The target is a zinc finger DksA/TraR C4-type domain-containing protein from a Gammaproteobacteria bacterium.

Target sequence (residues named without a prefix): MEKLSNQQLAAIRKRLLQLEKNLSQQMEINRDAASIVALDQTSVGRVSRMGAIQQQSIALSTRRKTCLRLKRVQDALRALADNGYGFCEQCNELIAFERLLARPEANLCISCQNHADTKT

Starting antibody Fv (heavy chain H: and light chain L:, each numbered sequentially): VH: EVQLVESGGGLVQPKGSLKLSCAASGFTFSNSFMNWVRQAPGKGLEWVARIKTKKIDYATYYADSVKDRFTISRDDSQSMLYLQMNNLKTEDTAMYYCVRDIKFNPKTGKPKEFQYWGQGTLVTVSA VL: DIQMTQSTSSLSASLGDRVTISCRASQDIENRLNWYQQKPDGTVKVLIYYASNLLSGVPSRFSGSGSGTDYSLTISNLEQEDIATYFCQQKQGGRWTFGGGTKLEIK

Predicted structure:
Amino acid sequence: MEKLSNQQLAAIRKRLLQLEKNLSQQMEINRDAASIVALDQTSVGRVSRMGAIQQQSIALSTRRKTCLRLKRVQDALRALADNGYGFCEQCNELIAFERLLARPEANLCISCQNHADTKT
Amino acid sequence: EVQLVESGGGLVQPKGSLKLSCAASGFTFSNSFMNWVRQAPGKGLEWVARIKTKKIDYATYYADSVKDRFTISRDDSQSMLYLQMNNLKTEDTAMYYCVRDIKFNPKTGKPKEFQYWGQGTLVTVSA
Amino acid sequence: DIQMTQSTSSLSASLGDRVTISCRASQDIENRLNWYQQKPDGTVKVLIYYASNLLSGVPSRFSGSGSGTDYSLTISNLEQEDIATYFCQQKQGGRWTFGGGTKLEIK
């Protein structure tokens, strides 16, 4: 069948809701880690200051990636509610169910995603 | 040769209704996502609505500015795209374009069909 | 929703010049950005998809670059036919968002 079954959609919805919860919690934890860098600036020495700057850079990069993934999860949940979930936004074909199981927030099939990631 | 021909524009009073049509030919209409895009005089482009294919239960998407007032629909047997516009406002005054989206190849992920724009039909909403 | 900002609404340049038009997204759009050309007669064409890929038939003097939230369209060796308004556009969740446009004039 060229459509996801109701059973498949229910499984995907459950995974998306779990991901949304987990990613939201990661955003809260990451916010706290960024605040900790400010407190560590009471430490002495250049090496301690450089370590704090590096730690903050890692936390900000992680926060950006988590934020992006959370938005994709929220978009996927919206697509489920609008009966538009599971189709590639570029080629209009059904995304393989195994890809959706691994990456339920995916909005491109593997071919379109690979091309979008390739820089020319 | 791909053709998209819009019709149904005209002068209408605020709170009035109007239905736009777009006749498509030269491609397999039923396989394409279709859009309405508008351009107010002297302004930029604004996407209005999108309708997907039968495979996706004709899923529809609307800009917030027209949601609940406009309805996009299609008739694949006649290769027609429609826009029903209700409760029209002066800010709906624009040239309305029928647009076929880029179609990507599912095996390569590269473009298979180019985007195509009709010539537009003018809608004027004036008291 | 994602907002697309083209901070420059109008540019004047001379034939042969190199011109760069900027576009900023309100969030990371992962290179899912198109560039459009609208000629003075109203004709619209897509020039570039996925930020940097030229569509077939588009002159090689057009190029796209950028990532994340910041993108650019560059026109090298400006020609008379390049008089147009240029729009960036992104697509997310079935919705399109256009930038405000940059009108290019030749002085």

All structures and binding effects described here are computed rather than measured.

What happens when the starting design, our first reference, takes H:Ile56→Ala and H:Phe104→Trp?

Result: Predicted affinity decreases, so neither mutation is kept. In the reference, H:Ile56 rests against target Phe87, while H:Phe104 lies against Gln90 and Cys91 and forms a backbone hydrogen bond with Gln90. The candidate cannot be placed reliably on the target. Alanine may be too small, tryptophan too large, or both.

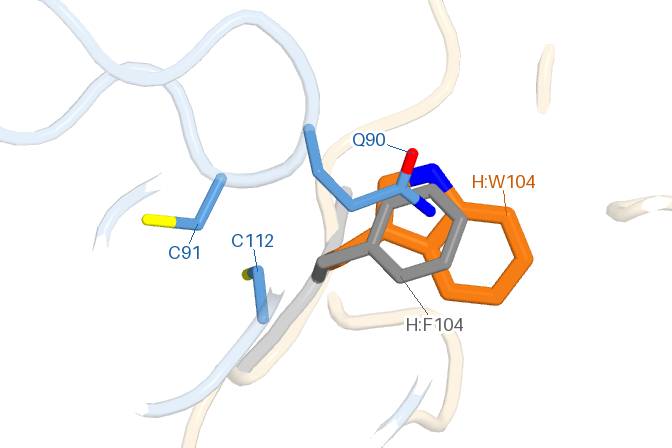
H:Phe104→Trp, with the old side chain in gray, the new one in orange, and target Gln90, Cys91 and Cys112 in blue. Only one of the repeated predictions is pictured each time, with dashes for its possible hydrogen bonds; only those that persist from model to model count as bonds in the text.

How do H:Phe33→Ile and H:Lys52→Leu fare?

Result: The pair is predicted to strengthen binding, and this candidate becomes the reference. In CDR-H1, isoleucine keeps phenylalanine's contact with target Asn92 and adds Phe87. In CDR-H2, leucine also reaches Phe87, where lysine had no stable partner. Two aliphatic side chains around one aromatic ring plausibly explain the gain, though their contributions cannot be separated.

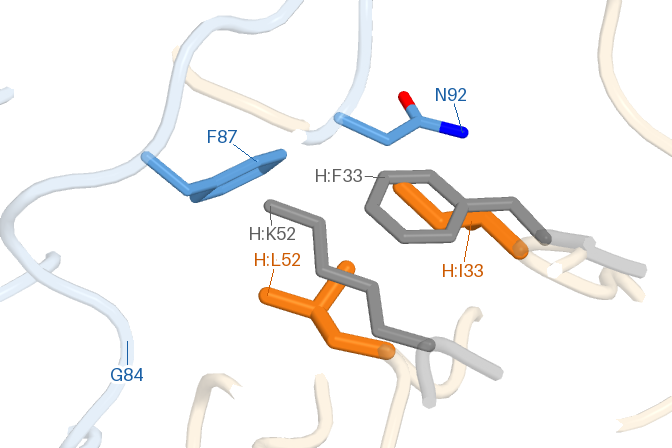
H:Phe33→Ile and H:Lys52→Leu with target Gly84, Phe87 and Asn92.

What do L:Glu30→Tyr and L:Gly93→Asp do?

Result: Predicted affinity is much lower, and the reference stands. L:Glu30, in CDR-L1, lies against target Leu68 and forms a salt bridge with Arg72, which tyrosine cannot do. L:Gly93, in CDR-L3, grazes Asp75 and Glu89, which could repel an aspartate. No dependable pose emerges to confirm either explanation.

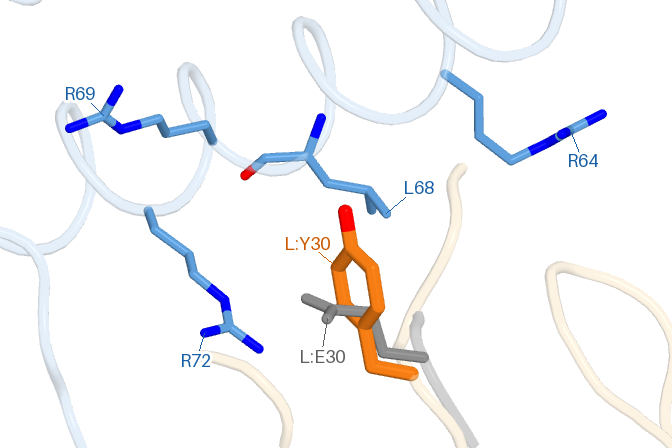
L:Glu30→Tyr overlaid on the reference pose, with target Arg64, Leu68, Arg69 and Arg72.

What about H:Lys103→Val with L:Gly94→His?

Result: Predicted affinity is essentially unchanged, and neither is carried forward. In CDR-H3, valine retains lysine's contact with target Cys91 but loses Asn92. In CDR-L3, histidine reaches Phe87, whereas glycine only brushed Glu89. Gains and losses may cancel.

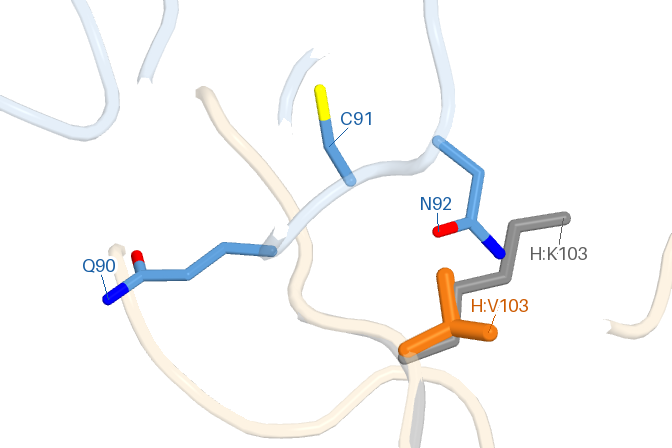
H:Lys103→Val with target Gln90, Cys91 and Asn92.

How does the design respond to H:Asp57→Gly and L:Arg95→Tyr?

Result: These mutations are expected to reduce affinity sharply and are dropped. Two salt bridges disappear: H:Asp57 in CDR-H2 to target Lys3, and L:Arg95 in CDR-L3 to Asp82. Tyrosine finds no lasting contact. Removing a positive charge beside target Arg78 apparently does not make up for these losses.

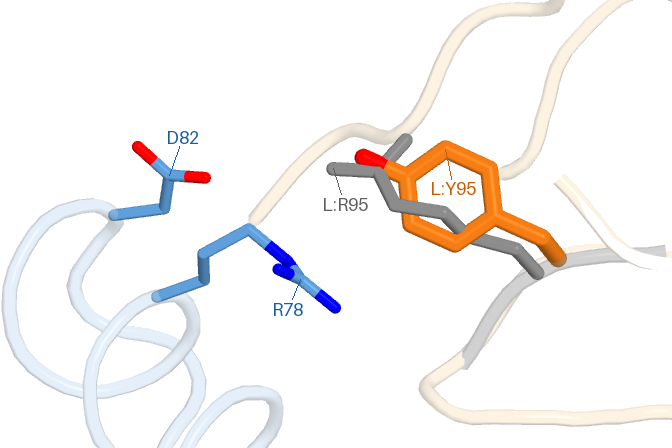
L:Arg95→Tyr with target Arg78 and Asp82.

What follows from H:Pro106→Leu and L:Tyr49→Phe?

Result: The pair is computed to be strongly unfavorable, so the reference holds. H:Pro106, in CDR-H3, sits against target Cys91 and hydrogen-bonds through its backbone to His115, while the framework residue L:Tyr49 only skims Lys119. Proline may hold the loop in shape, but the candidate's pose is too uncertain to show what changes.

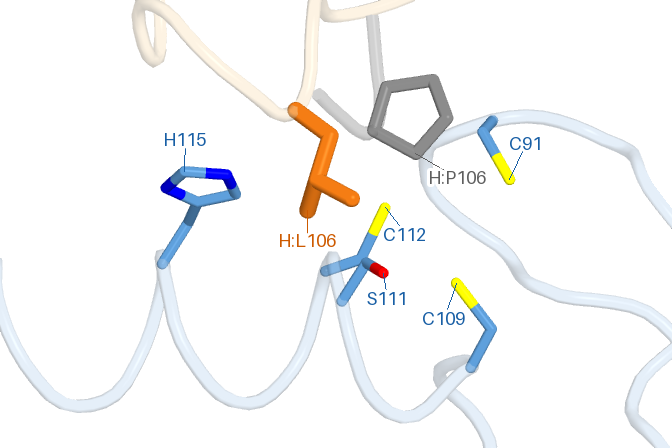
H:Pro106→Leu overlaid on the reference pose, with target Cys91, Cys109, Ser111, Cys112 and His115.

Where do H:Phe104→Pro and L:Asp28→Thr lead?

Result: Predicted affinity is lower, and both are set aside. The antibody adopts a different pose, with H:Pro104 against target Met1, Phe87 and Asn92 instead of Gln90. In CDR-L1, threonine loses aspartate's contact with Leu68. Proline restricts the backbone and lacks an amide hydrogen, so it may disrupt the backbone pairing with Gln90.

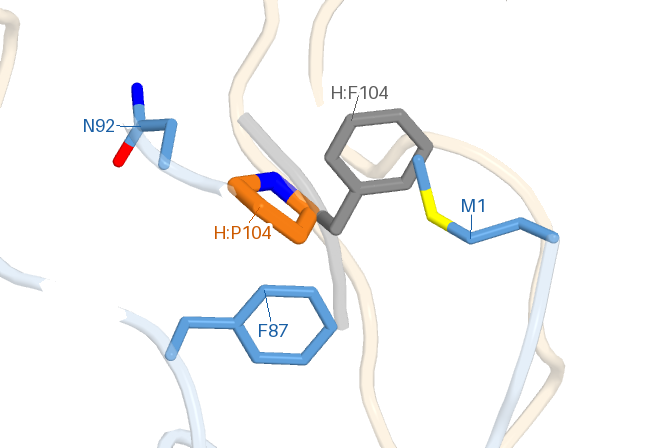
H:Phe104→Pro with target Met1, Phe87 and Asn92, the reference overlaid on the new pose.

What is the effect of H:Lys103→Arg and L:Gln27→Trp?

Result: Predicted affinity increases, making this the new reference. Arginine keeps lysine's charge and its contacts with target Cys91 and Asn92. In CDR-L1, glutamine hardly reached Lys71, whereas tryptophan lies against Cys67 on a target helix. The added nonpolar contact may help, although arginine could contribute too.

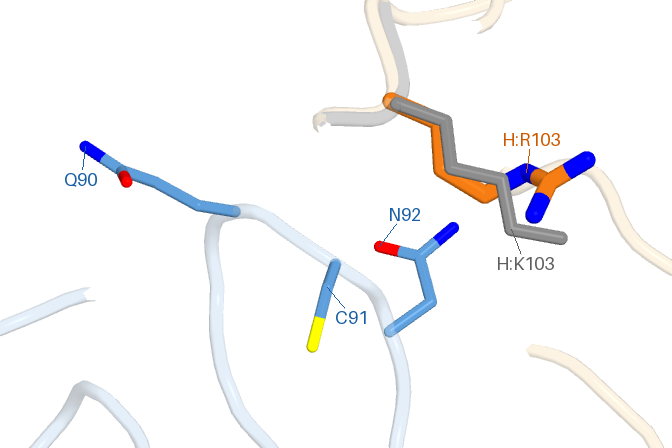
H:Lys103→Arg with target Gln90, Cys91 and Asn92.

How do H:Lys55→Arg and H:Lys107→Gly compare with the reference?

Result: They are predicted to weaken binding greatly and are not kept. In CDR-H2, arginine preserves the salt bridge to target Glu93. In CDR-H3, H:Gly107 and its neighbor H:Pro106 lose their backbone hydrogen bonds to His115, while H:Thr108 gains one. Glycine may loosen the loop, though a cost from arginine cannot be excluded.

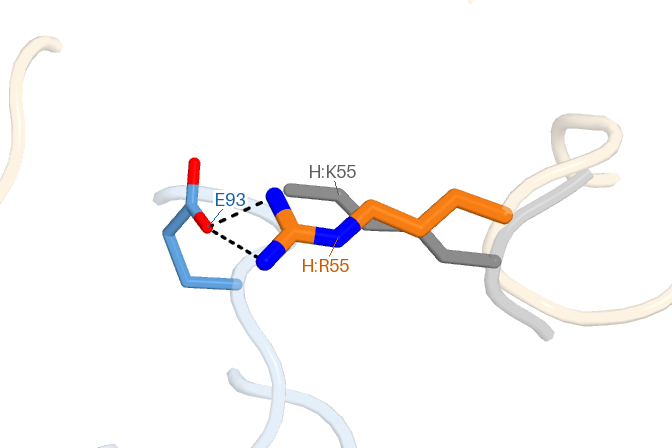
H:Lys55→Arg with target Glu93.

What comes of H:Leu52→Phe and H:Pro106→Met?

Result: Predicted affinity decreases steeply, leaving the reference in place. Phenylalanine still meets target Phe87, and methionine keeps proline's contacts while adding Cys109 and Ser111. H:Ile33 loses Phe87, but the contacts do not readily explain so large a drop. Crowding around Phe87 and lost loop rigidity are both possible.

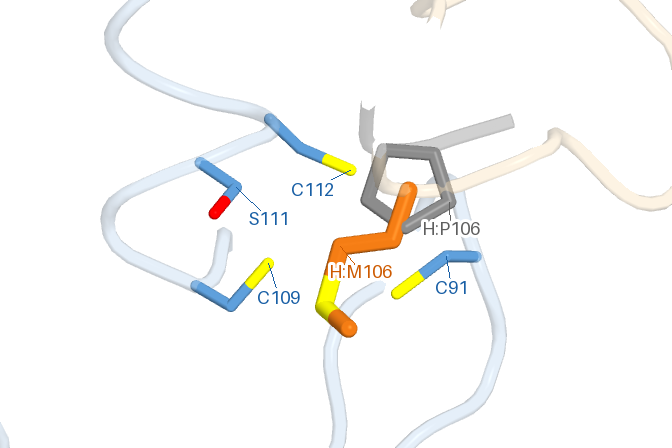
H:Pro106→Met with target Cys91, Cys109, Ser111 and Cys112.

What happens with H:Phe114→Glu and L:Leu55→Glu?

Result: The pair is expected to enhance affinity and joins the reference. Neither position, in CDR-H3 and CDR-L2 respectively, has a stable target contact before or after, so contacts do not explain the gain. Longer-range electrostatics or altered loop support might.

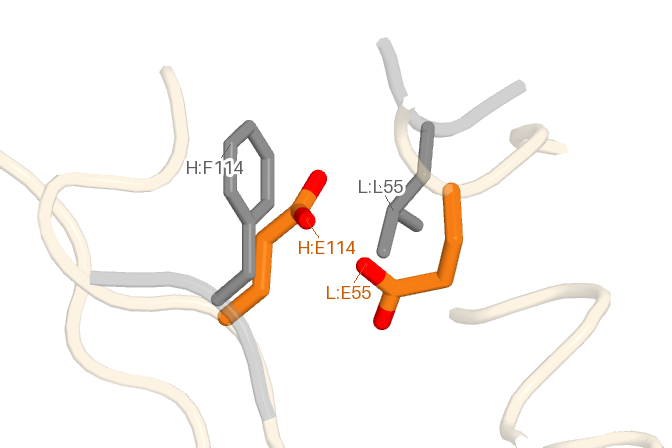
H:Phe114→Glu and L:Leu55→Glu, with no target residue near enough to draw.

How does a candidate with H:Pro106→Asp and L:Gly93→Leu fare?

Result: It is computed to be highly unfavorable and is discarded. The pose changes, and aspartate has none of proline's contacts with target Cys91 and His115. L:Gly93 lay near Asp75, but its replacement meets Ser111, Cys112 and His115 and hydrogen-bonds through its backbone to Gln90. Either mutation could be incompatible with the earlier arrangement.

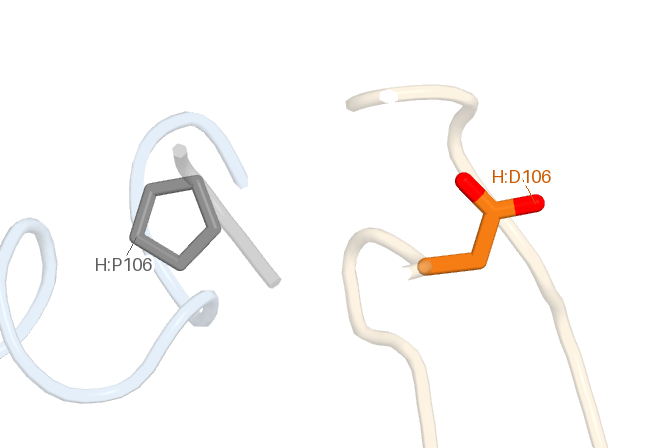
H:Pro106→Asp, the reference overlaid on the new pose, with no target residue near enough to draw.

What do H:Ile33→Gly and L:Arg32→Thr change?

Result: Predicted affinity is far lower, so neither stays. Glycine gives up isoleucine's packing against target Phe87 and only brushes Asn92, and nearby H:Asn31 loses its backbone hydrogen bond to Asn92. In CDR-L1, threonine forfeits arginine's salt bridge with Glu89. Losses on either chain could account for the drop.

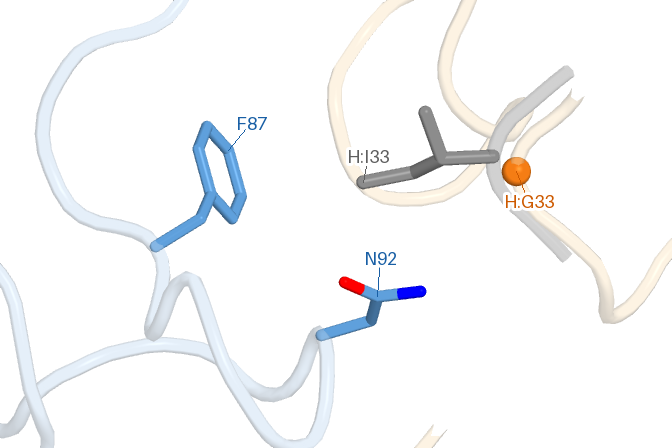
H:Ile33→Gly with target Phe87 and Asn92.

What about H:Arg103→His with L:Asp28→Tyr?

Result: Predicted affinity is about the same, and the reference is retained. Histidine keeps the contacts with target Cys91 and Asn92 and adds a hydrogen bond to the Cys91 backbone. Tyrosine stays against Leu68 but trades the Arg64 salt bridge for packing against Arg64 and Cys67. The new contacts may merely offset the lost charge pair.

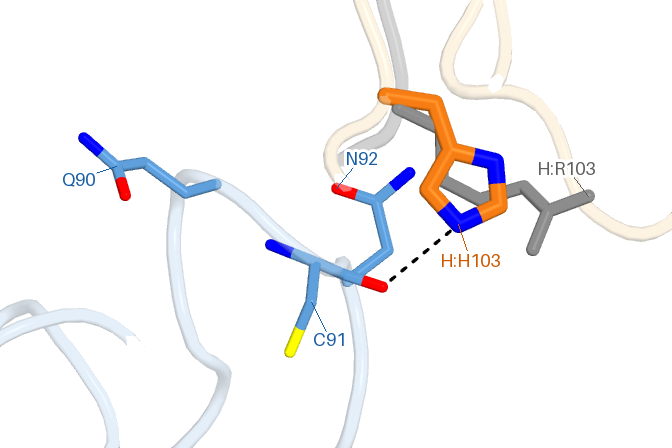
H:Arg103→His with target Gln90, Cys91 and Asn92.

Where do H:Ile56→Tyr and L:Glu30→Trp take the design?

Result: They are predicted to weaken binding substantially and are rejected. In a changed pose, tyrosine keeps target Leu94 but exchanges Gly84 and Phe87 for Met1 and Glu93. Tryptophan touches Leu68 and Lys71 and hydrogen-bonds to Asp75, but the Arg72 salt bridge is gone. Added bulk and lost charge pairing may both matter.

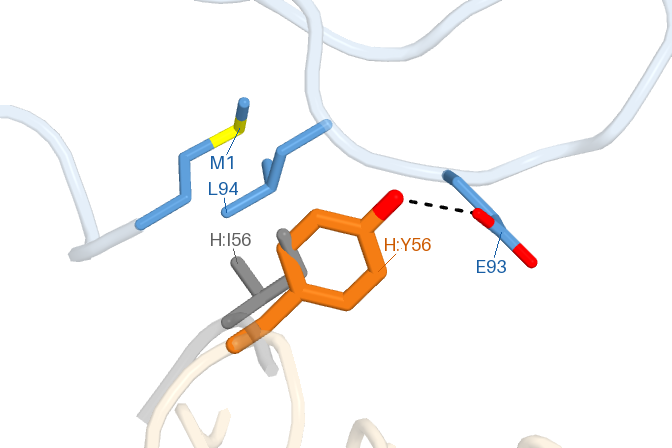
H:Ile56→Tyr with target Met1, Glu93 and Leu94, the reference overlaid on the new pose.

The best design overall carries H:Phe33→Ile, H:Lys52→Leu, H:Lys103→Arg, H:Phe114→Glu, L:Gln27→Trp and L:Leu55→Glu. Its predicted affinity is far higher than the starting design's, and its interface is modelled with confidence.

Final sequence: VH: EVQLVESGGGLVQPKGSLKLSCAASGFTFSNSIMNWVRQAPGKGLEWVARILTKKIDYATYYADSVKDRFTISRDDSQSMLYLQMNNLKTEDTAMYYCVRDIRFNPKTGKPKEEQYWGQGTLVTVSA VL: DIQMTQSTSSLSASLGDRVTISCRASWDIENRLNWYQQKPDGTVKVLIYYASNLESGVPSRFSGSGSGTDYSLTISNLEQEDIATYFCQQKQGGRWTFGGGTKLEIK

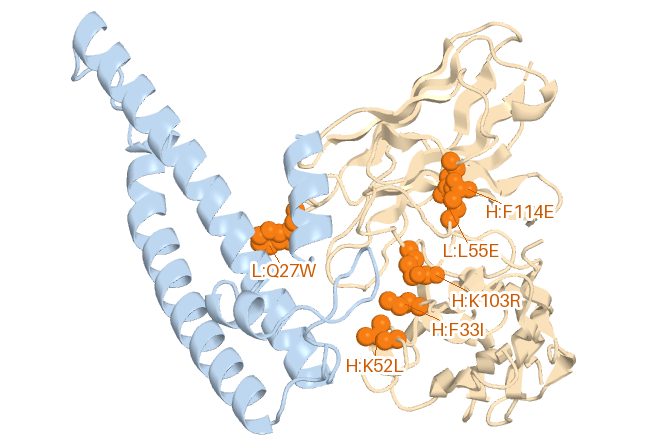
The final complex, with the target in pale blue, the antibody in pale orange and the mutated side chains as orange spheres.

What does this target want from a binder? Every mutation came paired with another, so lessons about single positions are inferences. The predictions favor medium-sized aliphatic side chains around target Phe87, supplied by H:Ile33, H:Leu52 and H:Ile56. They also favor a CDR-H3 whose backbone bonds to Gln90 through H:Phe104 and to His115 through H:Pro106 and H:Lys107. H:Arg103, against Cys91 and Asn92, appears more tolerant of replacement.

Around this core, the predictions favor complementary charges: H:Lys55 with target Glu93, H:Asp57 with Lys3, L:Glu30 with Arg72, and L:Arg32 with Glu89. They also support keeping L:Arg95, L:Trp27 and the noncontacting H:Glu114 and L:Glu55. They argue against replacing H:Pro106 or H:Phe104, enlarging L:Gly93, exchanging L:Glu30 for an aromatic residue, or making the aliphatic cluster around Phe87 either tiny or aromatic.